Client: The target is an arthropod (Pancrustacea) dihydrofolate reductase, or possibly one domain of it: MNLHLIAATCEGMGIGIKGTLPWKLKSELAFFTYMTTNTKNPNKRNVVLMGRRTWESIPKENRPLKNRINIVLTSQSLDYGNDVIVCKNIPHAFEVIEKIKDRIENIWVTGGSSVYKEAMESPNFYRLYLTRIKKYFECDTFFPTIPNDFVLTEDPNIPQGIQEENDIQFVYEVYKKE

The starting design is a 73-residue minibinder: MKIEEYYERLSPERKEIVEEVLSEAPEESRPIYLFLFLFYNQPEPDPDDFEEYIKSFKGNIREALEEKFKKLQ

Predicted starting complex, target first:
Amino acid sequence: MNLHLIAATCEGMGIGIKGTLPWKLKSELAFFTYMTTNTKNPNKRNVVLMGRRTWESIPKENRPLKNRINIVLTSQSLDYGNDVIVCKNIPHAFEVIEKIKDRIENIWVTGGSSVYKEAMESPNFYRLYLTRIKKYFECDTFFPTIPNDFVLTEDPNIPQGIQEENDIQFVYEVYKKE
Amino acid sequence: MKIEEYYERLSPERKEIVEEVLSEAPEESRPIYLFLFLFYNQPEPDPDDFEEYIKSFKGNIREALEEKFKKLQ
């Protein structure tokens, strides 16, 4: 199964500060929800795969992310209820995914930094969906270096050109591995 | 068939997904997301029904819908 990464970065490749986003963009939230929930087969759902810190950054009223299979990576023995799958690492997540793959359409990696890095290095890497916010924000967490053999590609599901909301400009990019 | 009927035929889960995305989206983006959900997630959408929907809009929204419609056919 293929890994789809989704992230938003500001200038300097920042992705967060003190466990939250430094920006608030309705467009980015809607895009995230659309891309991670949308399936061509109505009988299948997408997986959202994230690290524990990313999971905990989601407000309690908004987690688990609705209409998606939530997988949280942690080495801790944690129980987030019946609606959340807890795995120790990506290999363990793939073992679980394989057992239920007939119910899954796509796998979306939603963070954080170490999970993005591992996913980009994986032989299962397929696409990186990266929103580039054209403004500096102070961050303490950063998206990893994008490998040199990743190149921009086109996708009919992303908006084209420069977007703007609340005087903040951003673009949607999609990368593939050469 | 009218766009409202395409929506009404969605499962409750699919309706919930559509409503979540629309509620999150800026107002000007909502027609585009609705189009994507209804056209893309139907087994055999009638292009004429969606062309009529697109014609109900003007300006930048209509242009964005026309561009998306052309690319998805």
């Amino acid at each position: 199964m293929n890994l789809h990464l989704i992230a938003a970065t500001c200038e300097g490749m920042g992705i967060g500060i003190k466990g939250t986003l430094p920006w608030k963009l309705k467009s980015e939230l809607a895009f995230f929800t659309y891309m991670t929930t949308n399936t061509k087969n109505p009988n299948k759902r997408n997986v959202v795969l994230m690290g524990r810190r990313t999971w905990e950054s989601i407000p309690k009223e908004n987690r688990p992310l609705k209409n998606r299979i939530n997988i949280v990576l942690t080495s801790q023995s944690l129980d987030y209820g019946n609606d959340v799958i807890v795995c120790k690492n990506i290999p363990h997540a793939f073992e679980v995914i394989e057992k239920i793959k007939d119910r899954i359409e796509n796998i979306w990696v939603t963070g954080g930094s170490s999970v993005y890095k591992e996913a980009m290095e994986s032989p299962n890497f397929y696409r990186l969906y990266l929103t580039r916010i054209k403004k500096y924000f102070e961050c303490d967490t950063f998206f990893p270096t994008i490998p040199n053999d990743f190149v921009l590609t086109e996708d009919p599901n992303i908006p084209q050109g420069i977007q703007e909301e609340n005087d903040i400009q951003f673009v949607y990019e999609v990368y593939k591995k050469e | 068939m009218k766009i409202e009927e395409y929506y009404e035929r969605l499962s409750p889960e699919r309706k919930e997904i559509v409503e979540e995305v629309l509620s999150e989206a800026p107002e000007e983006s909502r027609p585009i997301y609705l189009f994507l959900f209804l056209f893309y997630n139907q087994p055999e959408p009638d292009p004429d029904d969606f062309e009529e929907y697109i014609k109900s809009f003007k300006g930048n929204i209509r242009e964005a819908l026309e561009e998306k419609f052309k690319k998805l056919q």

Where does it sit?

Consultant: Binder helices 2 and 3 lie against the target helix carrying A30, T33, Y34 and T37 and reach the neighboring loops, while helix 5 meets the loop around target P156. All structures here are computed, and every effect on binding is a model's judgment of the interface, not a measurement.

Client: What happens with the binder swaps E20->Y, Y33->Q and K68->I? E20 rests on target T33, and K68 hydrogen-bonds to target P156's backbone. Y33 packs against target A30 and Y34 and bonds to F31's backbone.

Consultant: This variant scores far below the start, with no reliable placement on the target. Losing Y33's ring may matter, but the swaps cannot be separated.

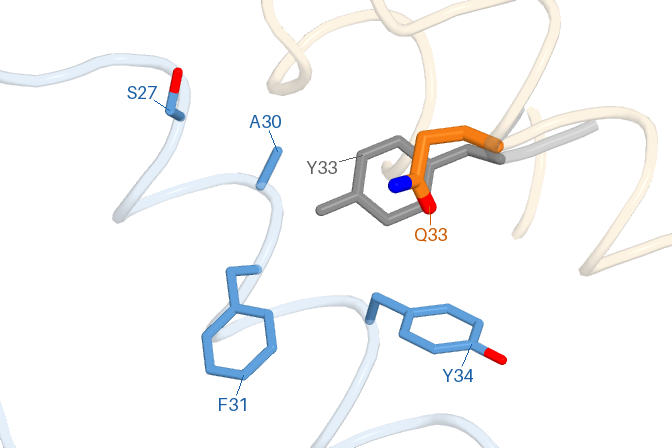
Y33->Q overlaid on the earlier pose near target A30, F31 and Y34, with the old side chain gray, the new orange and the target blue. In every panel, a dashed line is a polar contact in that particular model; some don't hold up in repeat predictions, and the text doesn't count them.

Client: What about P26->L? This loop proline lies against target K26 and S27.

Consultant: It is expected to reduce affinity sharply, and the docking becomes uncertain. Proline's rigidity probably shapes the turn between helices 2 and 3.

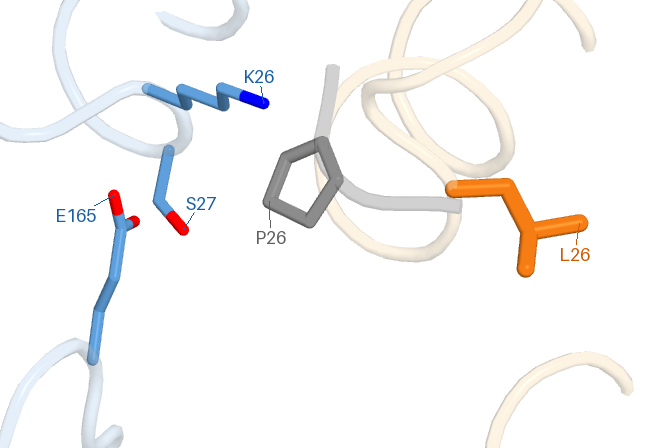
P26->L overlaid on the earlier pose beside target K26 and S27.

Client: And Y33->M alone, at the tyrosine touching target A30, F31 and Y34?

Consultant: The calculation strongly disfavors it and finds no convincing pose. Methionine is hydrophobic too, so the site likely needs tyrosine's ring, its hydroxyl or both.

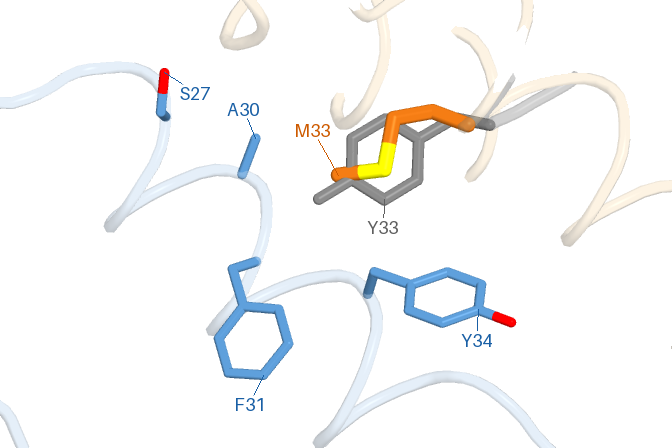
Y33->M with target A30, F31 and Y34.

Client: Suppose Y33->E comes with V21->I and L72->F? V21 sits on target T33 and Y34, and L72 on target P156.

Consultant: Predicted binding is much weaker, with no settled pose. A charge replacing the ring could explain that, though the two bulkier residues may contribute.

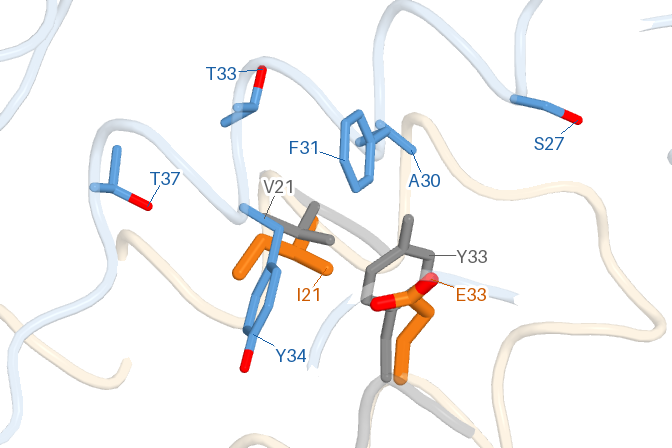
Y33->E and V21->I overlaid on the earlier pose near target A30, F31, T33 and Y34.

Client: How about I17->N, E24->L and K68->I? I17 touches target T37 and N67. E24 lies over target L29, A30 and T33, hydrogen-bonding to the last, and K68 bonds to target P156's backbone.

Consultant: Together they are expected to enhance affinity greatly, so this becomes the working design. N17 still touches target T37 and now hydrogen-bonds to N67. L24 covers the same patch as the glutamate, while I68 only grazes target P156. Binder F37 picks up target N38, and binder K71 picks up P156. Leucine plausibly suits that largely nonpolar patch, and asparagine its polar partner, but no swap can take sole credit.

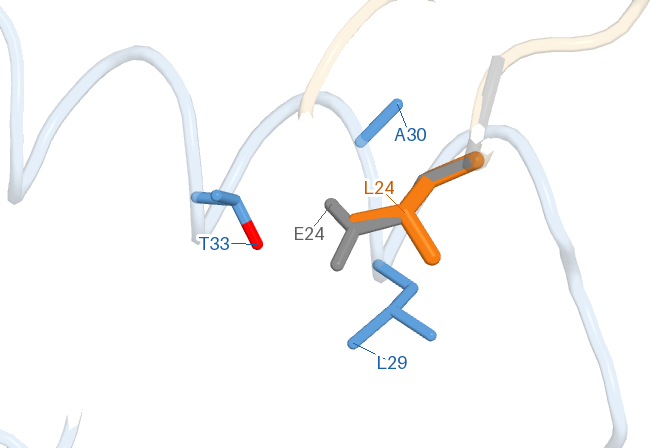
E24->L with target L29, A30 and T33.

Client: From there, what of E20->Y, L24->Q and K71->A? The old residues touch target T33, the L29 patch and P156, respectively.

Consultant: The variant falls far below the working design in score and cannot be placed with confidence. Glutamine may forfeit hydrophobic packing, or tyrosine may crowd the helix.

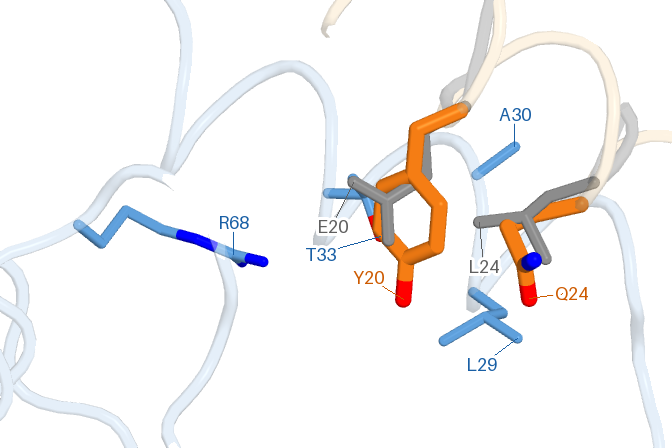
L24->Q and E20->Y with target L29, A30 and T33.

Client: What does L72->M do, given that the leucine rests on target P156?

Consultant: Predicted affinity is essentially unchanged, so L72 stays. Methionine meets target N157 instead, as does binder L36. This position seems to tolerate either hydrophobic side chain.

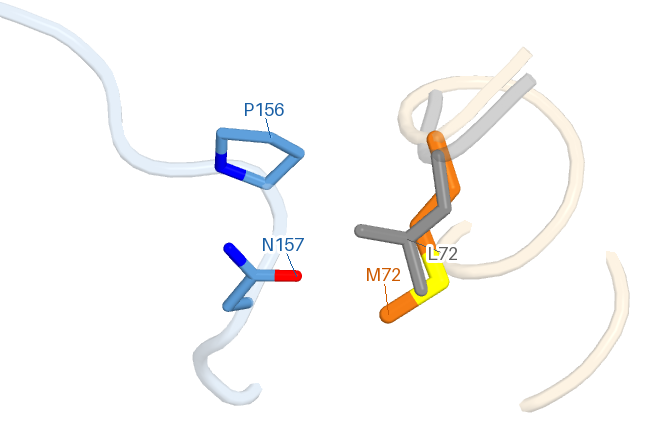
L72->M with target P156 and N157.

Client: Consider E16->W, V21->Q and L72->D. In the working design, E16 forms a salt bridge with target K66 and a hydrogen bond with N67. V21 packs against target T33 and Y34, and L72 against P156.

Consultant: That combination is predicted to bind much more weakly, and in a different pose. W16 has no lasting partner, Q21 bonds to target Q160's backbone, and D72 just brushes target K26. Losing a charge pair and hydrophobic contacts together probably unseats the binder.

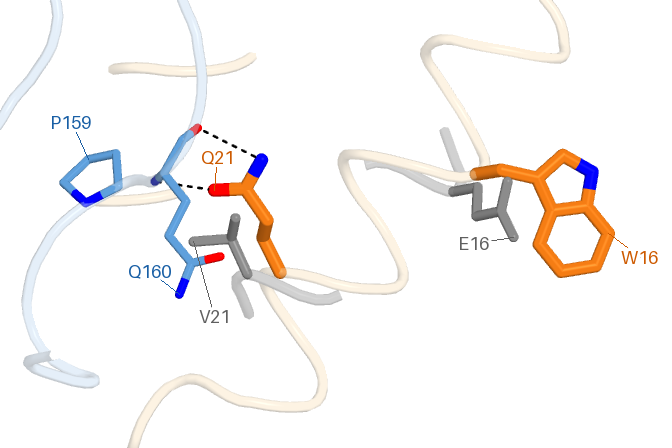
V21->Q and E16->W near target P159 and Q160, with the old binder overlaid on the new pose.

Client: And V21->E, Y33->M and L36->F? All three old residues touch target Y34.

Consultant: They are heavily disfavored by the calculation, leaving no trustworthy pose. Y33->M alone did that to the starting design, so this says little about the others.

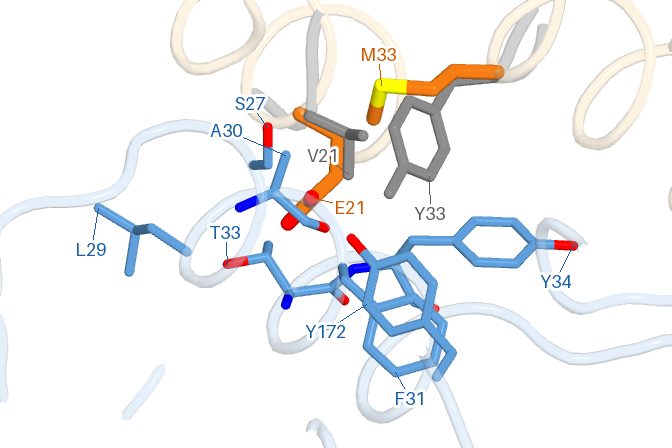
V21->E and Y33->M overlaid on the earlier pose near target F31, T33 and Y34.

Client: What about L24->Q, S29->D and L36->M? L24 covers target L29, A30 and T33, binder S29 has no regular partner, and L36 touches target Y34.

Consultant: Expected affinity drops steeply, and no clear binding mode emerges. Both variants containing Q24 fare this way, which suggests leucine matters there, though neither isolates it.

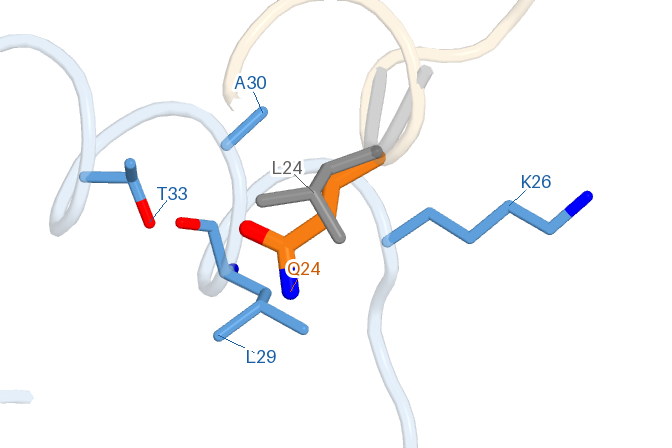
L24->Q overlaid on the earlier pose beside target L29, A30 and T33.

Client: How does R14->Q fare? The arginine hydrogen-bonds to target T39, backbone included, and leans on P42.

Consultant: It is predicted to bind more tightly and joins the working design. Glutamine keeps the backbone bond and the P42 contact, losing the other bond to T39. Elsewhere, binder Y33 gains target P159, and binder L36 gains N157 and I158. A shorter, neutral donor may sit more comfortably near the positive target residues K40 and R45.

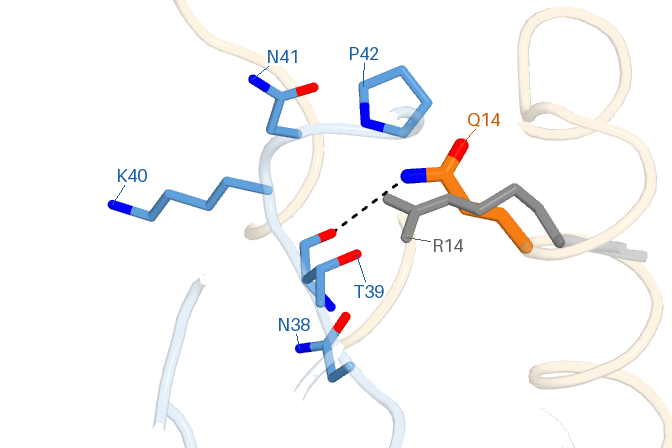
R14->Q with target T39, K40 and P42.

Client: Take E16->D, L36->P and K71->F. E16 pairs with target K66 and N67, L36 now spans target Y34 and N157 through P159, and K71 hydrogen-bonds to target Q160.

Consultant: This scores far below the working design, without a dependable pose. Proline likely disrupts helix 3, although the other swaps could also cost polar contacts.

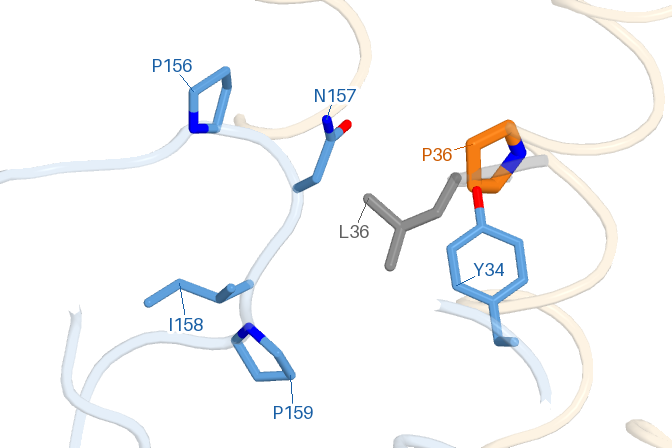
L36->P with target Y34, N157, I158 and P159.

Client: And Q14->H, F37->W and Y40->H? Q14 holds target T39 and P42, F37 lies on target Y34 and N38, and Y40 touches target N38, K40 and N157.

Consultant: The calculation rates it about level, so the working design stands. H14 keeps glutamine's contacts and adds a bond to target T39, W37 also reaches target T37, and H40 scarcely meets its neighbors. Gains and losses may cancel.

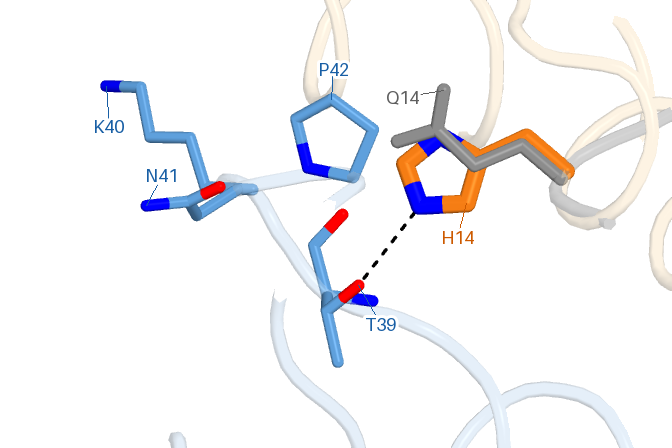
Q14->H with target T39 and P42.

Client: What of E16->L, P26->E and K71->L? The old residues engage target K66 and N67, K26 and S27, and Q160, respectively.

Consultant: Much weaker binding is predicted, and the placement is unresolved. Replacing P26 was already costly alone, and the leucines cannot keep the polar bonds.

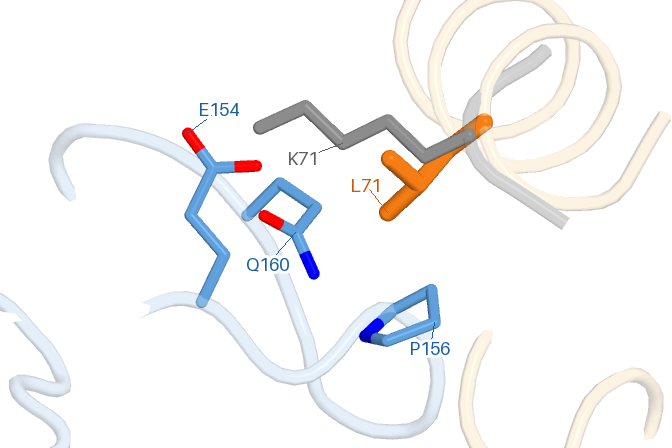
K71->L overlaid on the earlier pose near target P156 and Q160.

Client: How about F37->E, where the ring meets target Y34 and N38?

Consultant: It is expected to reduce affinity greatly, with no credible pose. A carboxylate is probably a poor substitute for a ring packed against tyrosine.

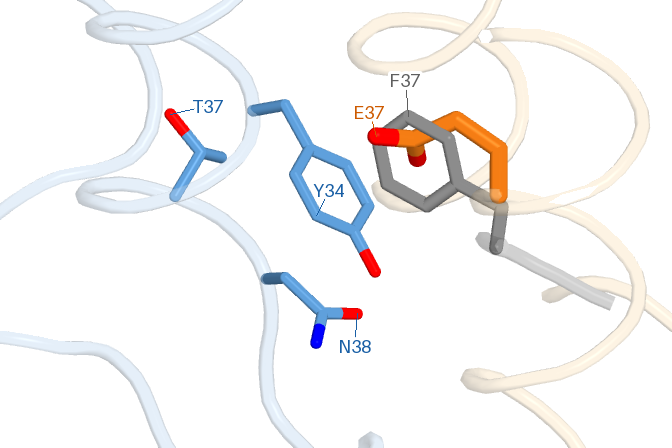
F37->E with target Y34, T37 and N38.

Client: And Q14->L, at the glutamine that bonds to target T39's backbone and touches P42?

Consultant: The variant scores far below the working design. Leucine hardly reaches either residue, binder L36 loses target P159, and binder E67 and K71 lose their packing against Q160. Arginine, glutamine and histidine all make the backbone bond, so it likely anchors the pose.

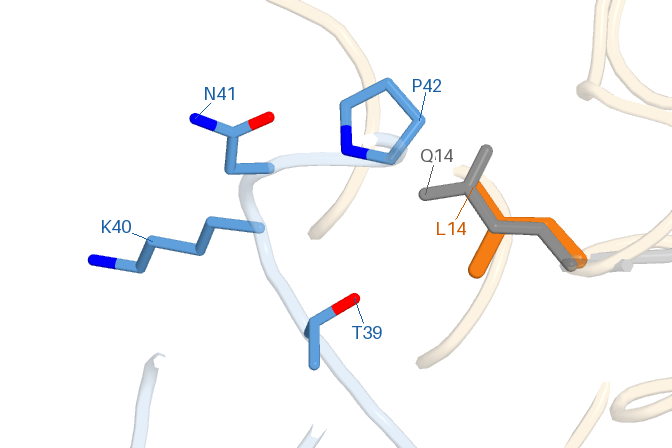
Q14->L with target T39 and P42.

Client: Which design comes out best overall?

Consultant: The one carrying R14->Q, I17->N, E24->L and K68->I, which scores far above the start and has a confidently predicted interface: MKIEEYYERLSPEQKENVEEVLSLAPEESRPIYLFLFLFYNQPEPDPDDFEEYIKSFKGNIREALEEIFKKLQ

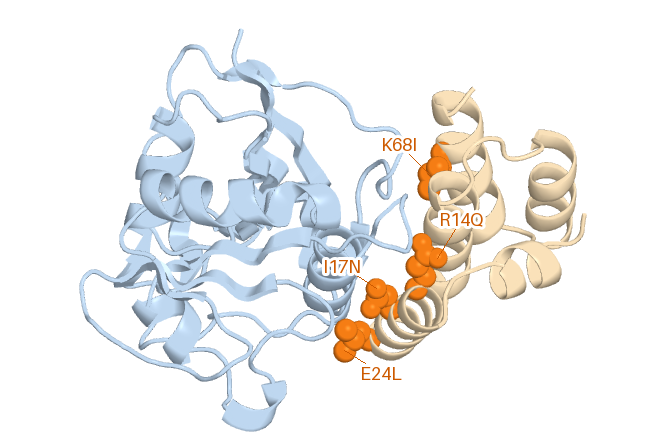
The final complex, with the target pale blue, the binder pale orange and the side chains that differ from the start as orange spheres.

Client: So what does this target want from a binder?

Consultant: The predictions favor a hydrophobic core against the target helix: binder Y33 by target F31, an aromatic residue at 37 against target Y34, and P26 in the loop. Around it, they favor a hydrogen-bond donor at binder position 14, preferably glutamine, for target T39's backbone. Binder V21, L24 and L36 extend the core, while E16 and N17 supply polar partners for target K66 and N67, though these were only changed in groups. Position 72 accepts leucine or methionine. The calculations argue against replacing Y33 or P26, putting charge into the core or placing leucine at 14, and probably against proline within helix 3.